Side-chain edits in a minibinder against a DUF1990 domain-containing protein

The target, a DUF1990 domain-containing protein from Acidobacteriota: MPRGYNVDRNRILLGRGENTWRAAVKAIRTWQMFNMPWIRLYSPSAPIQVGTGVAILVQHFGFYSLNAARIVYVVDENGTVARYGFAYGTLAEHAESGEERFTVEWNRSQDEVWYDILAFSRPQKMLARVGYPLSRMLQKRFTEGSKAAMLRAASAK

The starting binder, 84 residues long: MSEMAERVLSRARELFRRLLGAPWREVARGARELAREFKREGVTEEELVAAHLAFAEDTDRNYNPEEQRLGIRFFNVVFRAVRR

The site spans target strands and neighboring loops. A largely nonpolar patch, including Val54, Leu57, Leu66, Ala68 and Leu91, is accompanied by aromatic Tyr42 and Tyr64 and charged Arg40, Arg70 and Glu93. The binder meets it with helices 3 and 4. All structures and changes in binding described here are computed, not measured.

Is the variant taking binder Glu45 to Arg worth pursuing? No, it is predicted to bind worse than the start. On helix 3, Glu45 forms a salt bridge with target Arg40 and both hydrogen-bonds to and rests against target Tyr42. With arginine, no reliable bound arrangement emerges, plausibly because a positive charge now faces another. The start remains the running best.

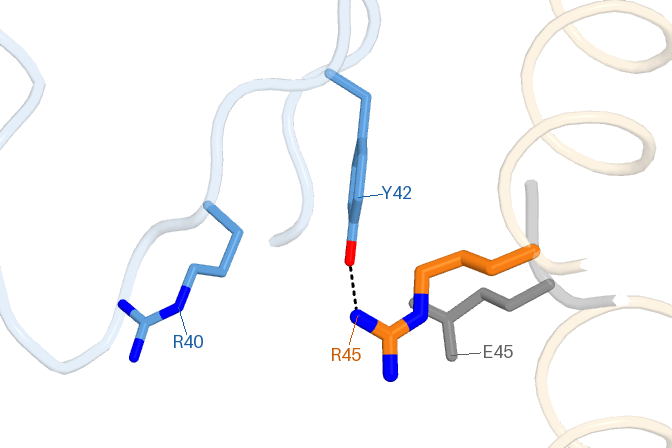
Binder Glu45 to Arg beside target Arg40 and Tyr42, with the old side chain gray, the new one orange and target residues blue. The close-ups each come from a single predicted structure, whose polar contacts are dashed; a bond that most other predictions lack is treated as absent in the text.

Is binder Arg73 to Ala a gain, a loss or a wash? A predicted wash. Neither side chain at this helix 4 position keeps a steady contact with the target, so removing the charge seems to cost the interface nothing.

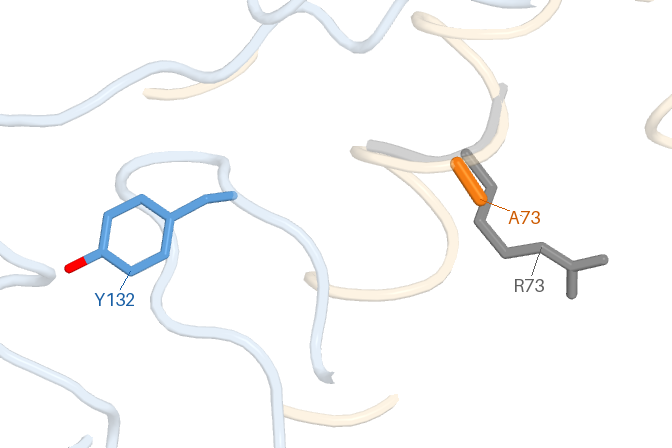
Binder Arg73 to Ala, shown with target Tyr132.

Is binder Pro65 to Ser predicted to strengthen binding? No, it appears comparable. Serine frees the backbone and adds a hydroxyl at this point in helix 4, but like the proline it finds no lasting partner on the target.

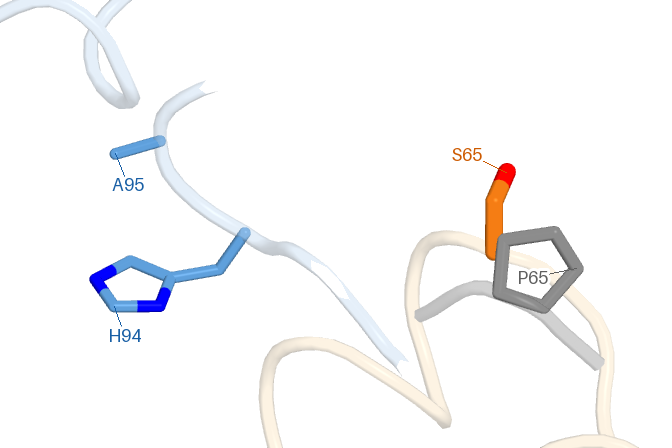
Binder Pro65 to Ser, shown with target His94 and Ala95.

Is binder Pro65 to Met worth pursuing? Not for binding, which is modelled as about unchanged. Methionine offers a longer, nonpolar reach, yet it also fails to settle against the target. Proline stays.

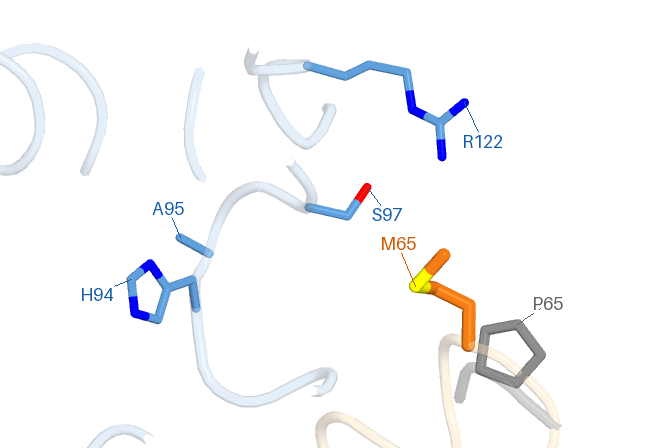
Binder Pro65 to Met, shown with target His94, Ala95, Ser97 and Arg122.

A quick check on binder His52 to Glu: gain, loss or wash? A predicted loss. His52 on helix 3 lies against target Leu66, while the glutamate variant cannot be placed on the target with confidence. A likely reason is the cost of stripping water from a carboxylate beside a nonpolar side chain.

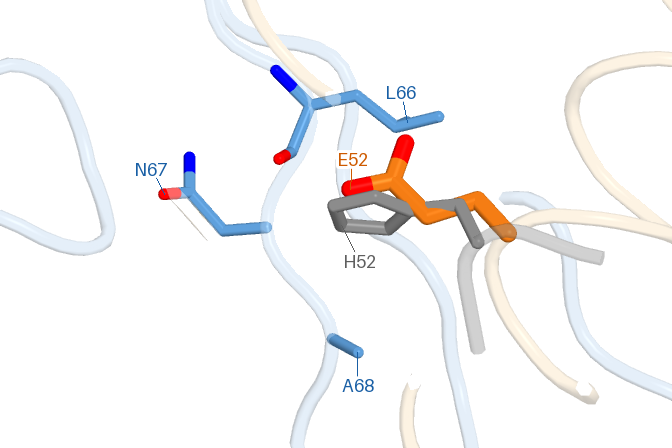
Binder His52 to Glu, shown with target Leu66, Asn67 and Ala68.

Is binder Arg83 to Lys expected to tighten binding? No, it looks much the same. The helix 4 arginine touches target Tyr64 and hydrogen-bonds to it, whereas lysine keeps only the packing. Elsewhere, binder Val49 gains contact with target Leu66, and binder His52 with target Asn67 and Ala68. These shifts bring no net advantage, and the start is still the running best.

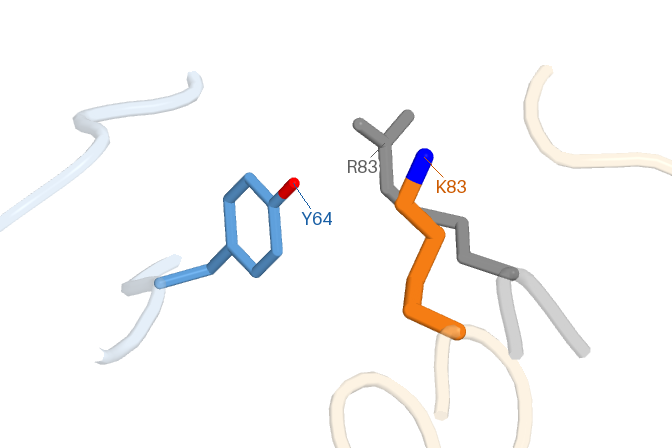
Binder Arg83 to Lys, shown with target Tyr64.

Is binder Val49 to Ala worth pursuing? Yes, it is predicted to bind better. Both residues sit against target Tyr42 from helix 3. With alanine, binder Asn76 gains packing against target Leu66 and binder Phe79 against target Tyr42, although binder Arg83 comes near the like charge of target Arg40. The smaller, helix-favoring residue may let the helices seat more closely. The edit is carried forward in the new running best.

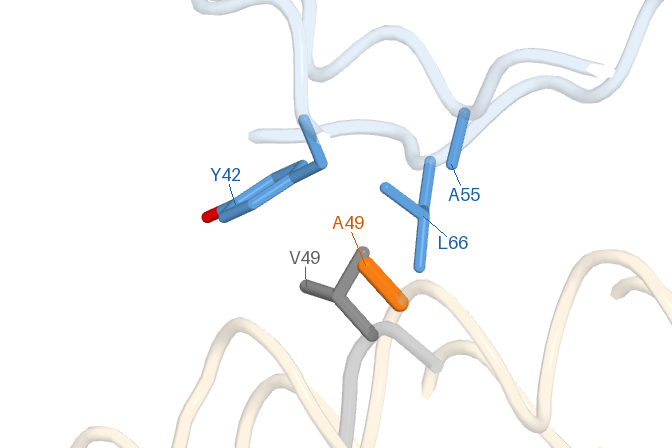
Binder Val49 to Ala, shown with target Tyr42, Ala55 and Leu66.

Does binder Arg83 to Met bring a gain, a loss or a wash? A computed wash against the new running best. Methionine removes the positive charge near target Arg40 but makes no steady contact itself. Binder Leu53 also loses touch with target Ala68, and binder Phe79 with target Tyr42. Lost packing may offset any relief from repulsion, and arginine stays.

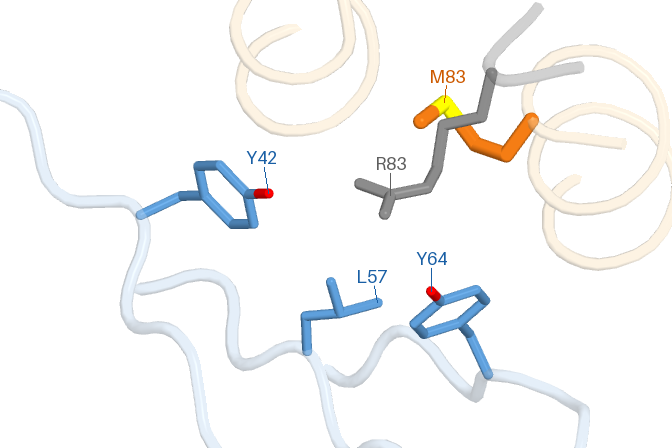
Binder Arg83 to Met, shown with target Tyr42, Leu57 and Tyr64.

Is binder Glu45 to Leu predicted to strengthen binding? No, it appears to bind far more weakly. Leucine can supply neither the salt bridge to target Arg40 nor the hydrogen bond to target Tyr42, and the variant has no dependable docked position. Nonpolar bulk seems a poor substitute for those polar links.

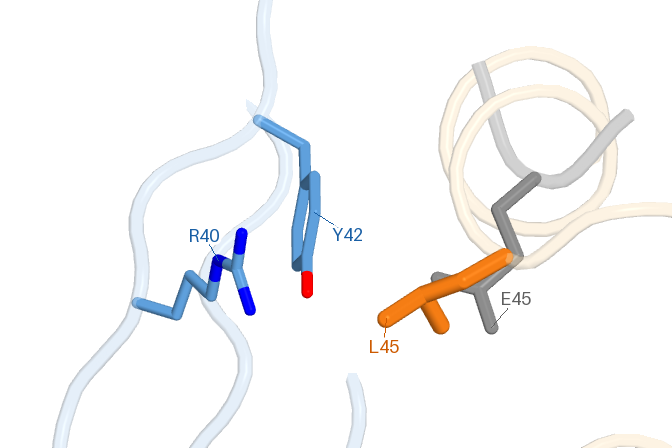
Binder Glu45 to Leu, shown with target Arg40 and Tyr42.

Is binder Glu57 to Ser worth taking further? Not for binding, which is predicted to stay about level. In the running best, this helix 3 glutamate leans on target Arg70 and Leu91 and forms a salt bridge with that arginine. Serine gives these up, and binder Asn76 loses its packing against target Leu66. The contacts do not explain why so little changes.

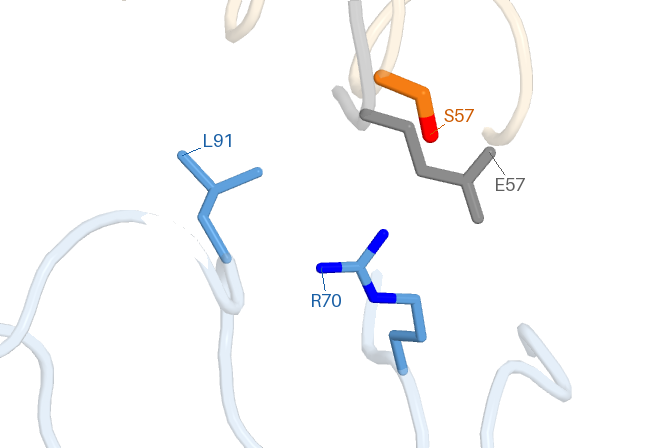
Binder Glu57 to Ser, shown with target Arg70 and Leu91.

Gain, loss or wash for binder Glu45 to Ala? A predicted loss. Alanine drops the carboxylate that engages target Arg40 and Tyr42, and the binder's placement becomes uncertain. Since positive, bulky nonpolar and small replacements all fall behind, the acidic group itself probably matters.

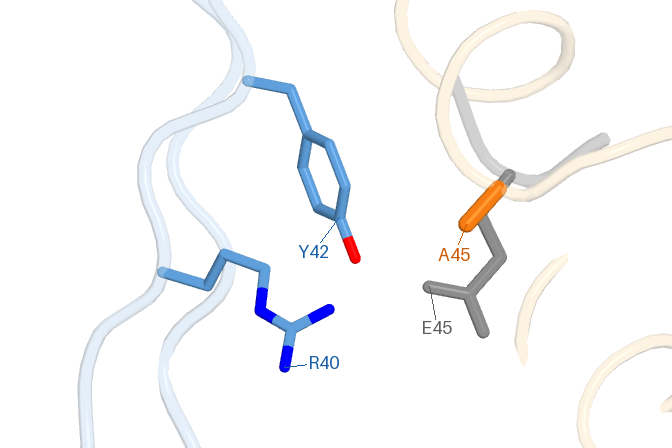
Binder Glu45 to Ala, shown with target Arg40 and Tyr42.

Is binder Leu53 to Ala expected to hold the target more strongly? No, predicted binding is far weaker. Leu53 reaches from helix 3 to target Gly53, Val54 and Ala68, whereas the alanine variant yields no trustworthy bound structure. Small target residues plausibly leave a hollow that leucine fills and a methyl group cannot.

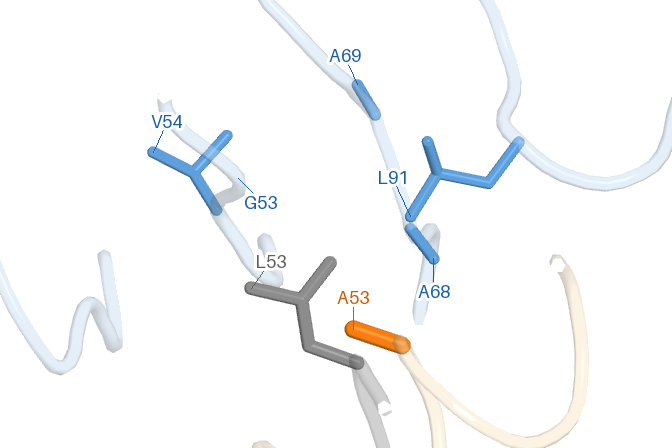
Binder Leu53 to Ala, shown with target Gly53, Val54, Ala68, Ala69 and Leu91.

Is binder Gln68 to Tyr worth pursuing? Not for binding, which is computed to be similar. The helix 4 glutamine rests against target Glu93, while tyrosine lies against neighboring Ala92, and binder Asp60 picks up contact with target Leu91. The ring seems to trade one loop contact for another, and it is not kept.

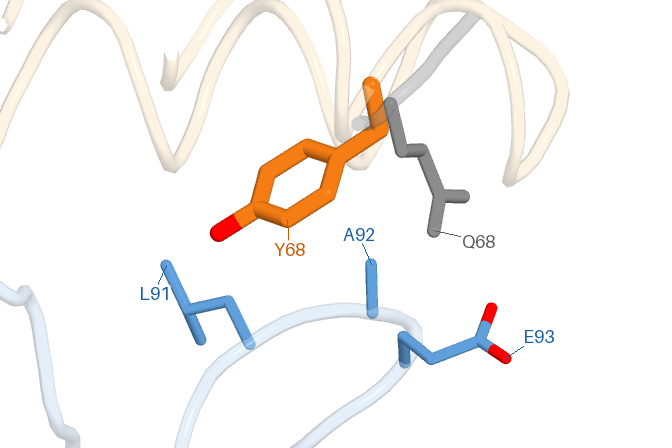
Binder Gln68 to Tyr, shown with target Leu91, Ala92 and Glu93.

A quick check on binder Asp60 to Glu: gain, loss or wash? A predicted gain. Asp60 on helix 3 hydrogen-bonds to the backbone of target Ala92. Glutamate instead packs against that alanine and forms a salt bridge with target Arg70. Its extra methylene probably brings the same charge within reach of the arginine. Glu60 joins Ala49 in the running best.

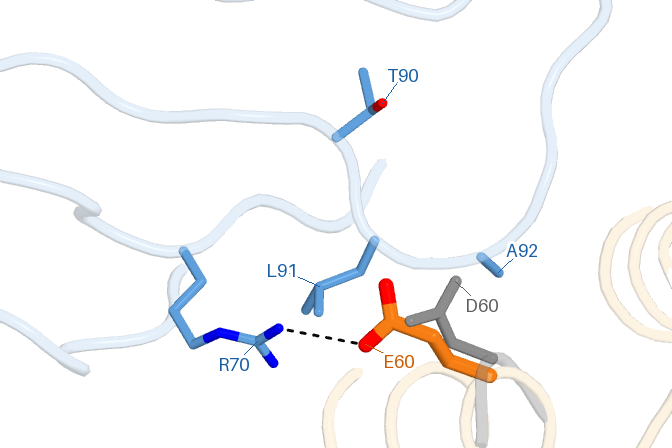
Binder Asp60 to Glu, shown with target Arg70, Thr90, Leu91 and Ala92.

Is binder Leu9 to Phe predicted to improve binding? No, it appears comparable. This position is on helix 1, away from the interface, and neither residue engages the target. Binder Glu60 gains a hydrogen bond to the backbone of target Ala92 without evident benefit, so leucine stays.

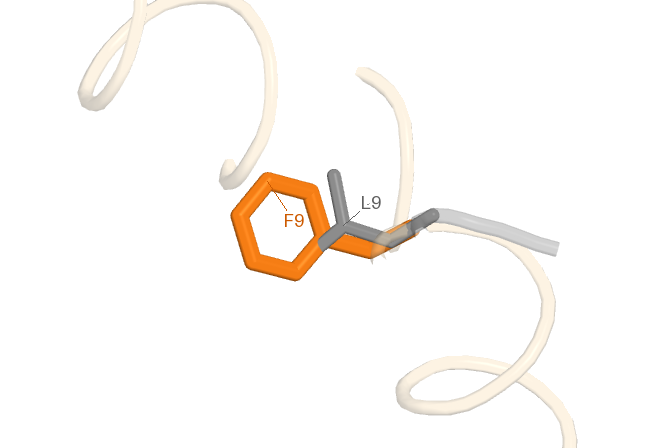
Binder Leu9 to Phe, with no target residue near enough to draw.

Is binder His52 to Phe worth pursuing? Yes, it is predicted to bind far better. In the running best, histidine touches target Leu66 and Ala68 and hydrogen-bonds to that leucine's backbone. Phenylalanine gives up the bond and lies across target Leu66, Asn67 and Ala68. Binder Leu53 also gains contact with target Ala55, binder Glu60 hydrogen-bonds to the backbone of target Ala92, and binder Arg69 forms a salt bridge with target Glu93. A larger, nonpolar ring likely suits this patch, a reading that also fits the setback with glutamate. The edit is kept.

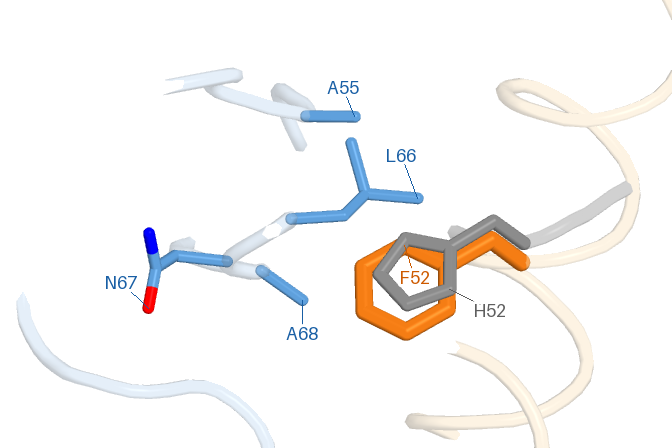
Binder His52 to Phe, shown with target Ala55, Leu66, Asn67 and Ala68.

The best design overall combines Val49 to Ala, Asp60 to Glu and His52 to Phe, and is predicted to bind far better than the start, with a confidently modelled interface.

Its sequence is: MSEMAERVLSRARELFRRLLGAPWREVARGARELAREFKREGVTEEELAAAFLAFAEDTERNYNPEEQRLGIRFFNVVFRAVRR

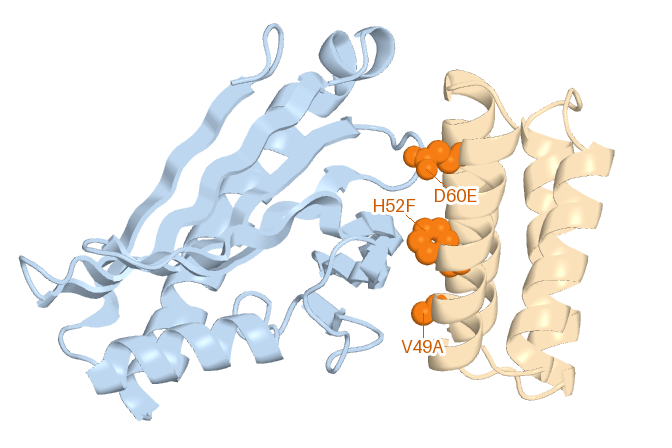
The final complex, with the target pale blue, the binder pale orange and side chains that differ from the start as orange spheres.

Against this target, the predictions favor a helix 3 with a nonpolar center and acidic flanks. In the center, binder position 52 suits a nonpolar aromatic ring over target Leu66 and Ala68, position 53 needs leucine-like bulk against target Gly53 and Val54, and position 49 does better with alanine than valine beside target Tyr42. On the flanks, binder Glu45 pairs with target Arg40 and Tyr42, and binder Glu60 has the length to reach target Arg70.

Helix 4 completes the modelled interface, with binder Asn76 and Phe79 against target Leu66 and binder Arg69 paired with target Glu93, though no trial tests these positions. The edits tried at binder positions 9, 57, 65, 68, 73 and 83 make little predicted difference. The changes the predictions disfavor are removing the binder's acid at 45, placing an acid at 52 and shrinking the side chain at 53.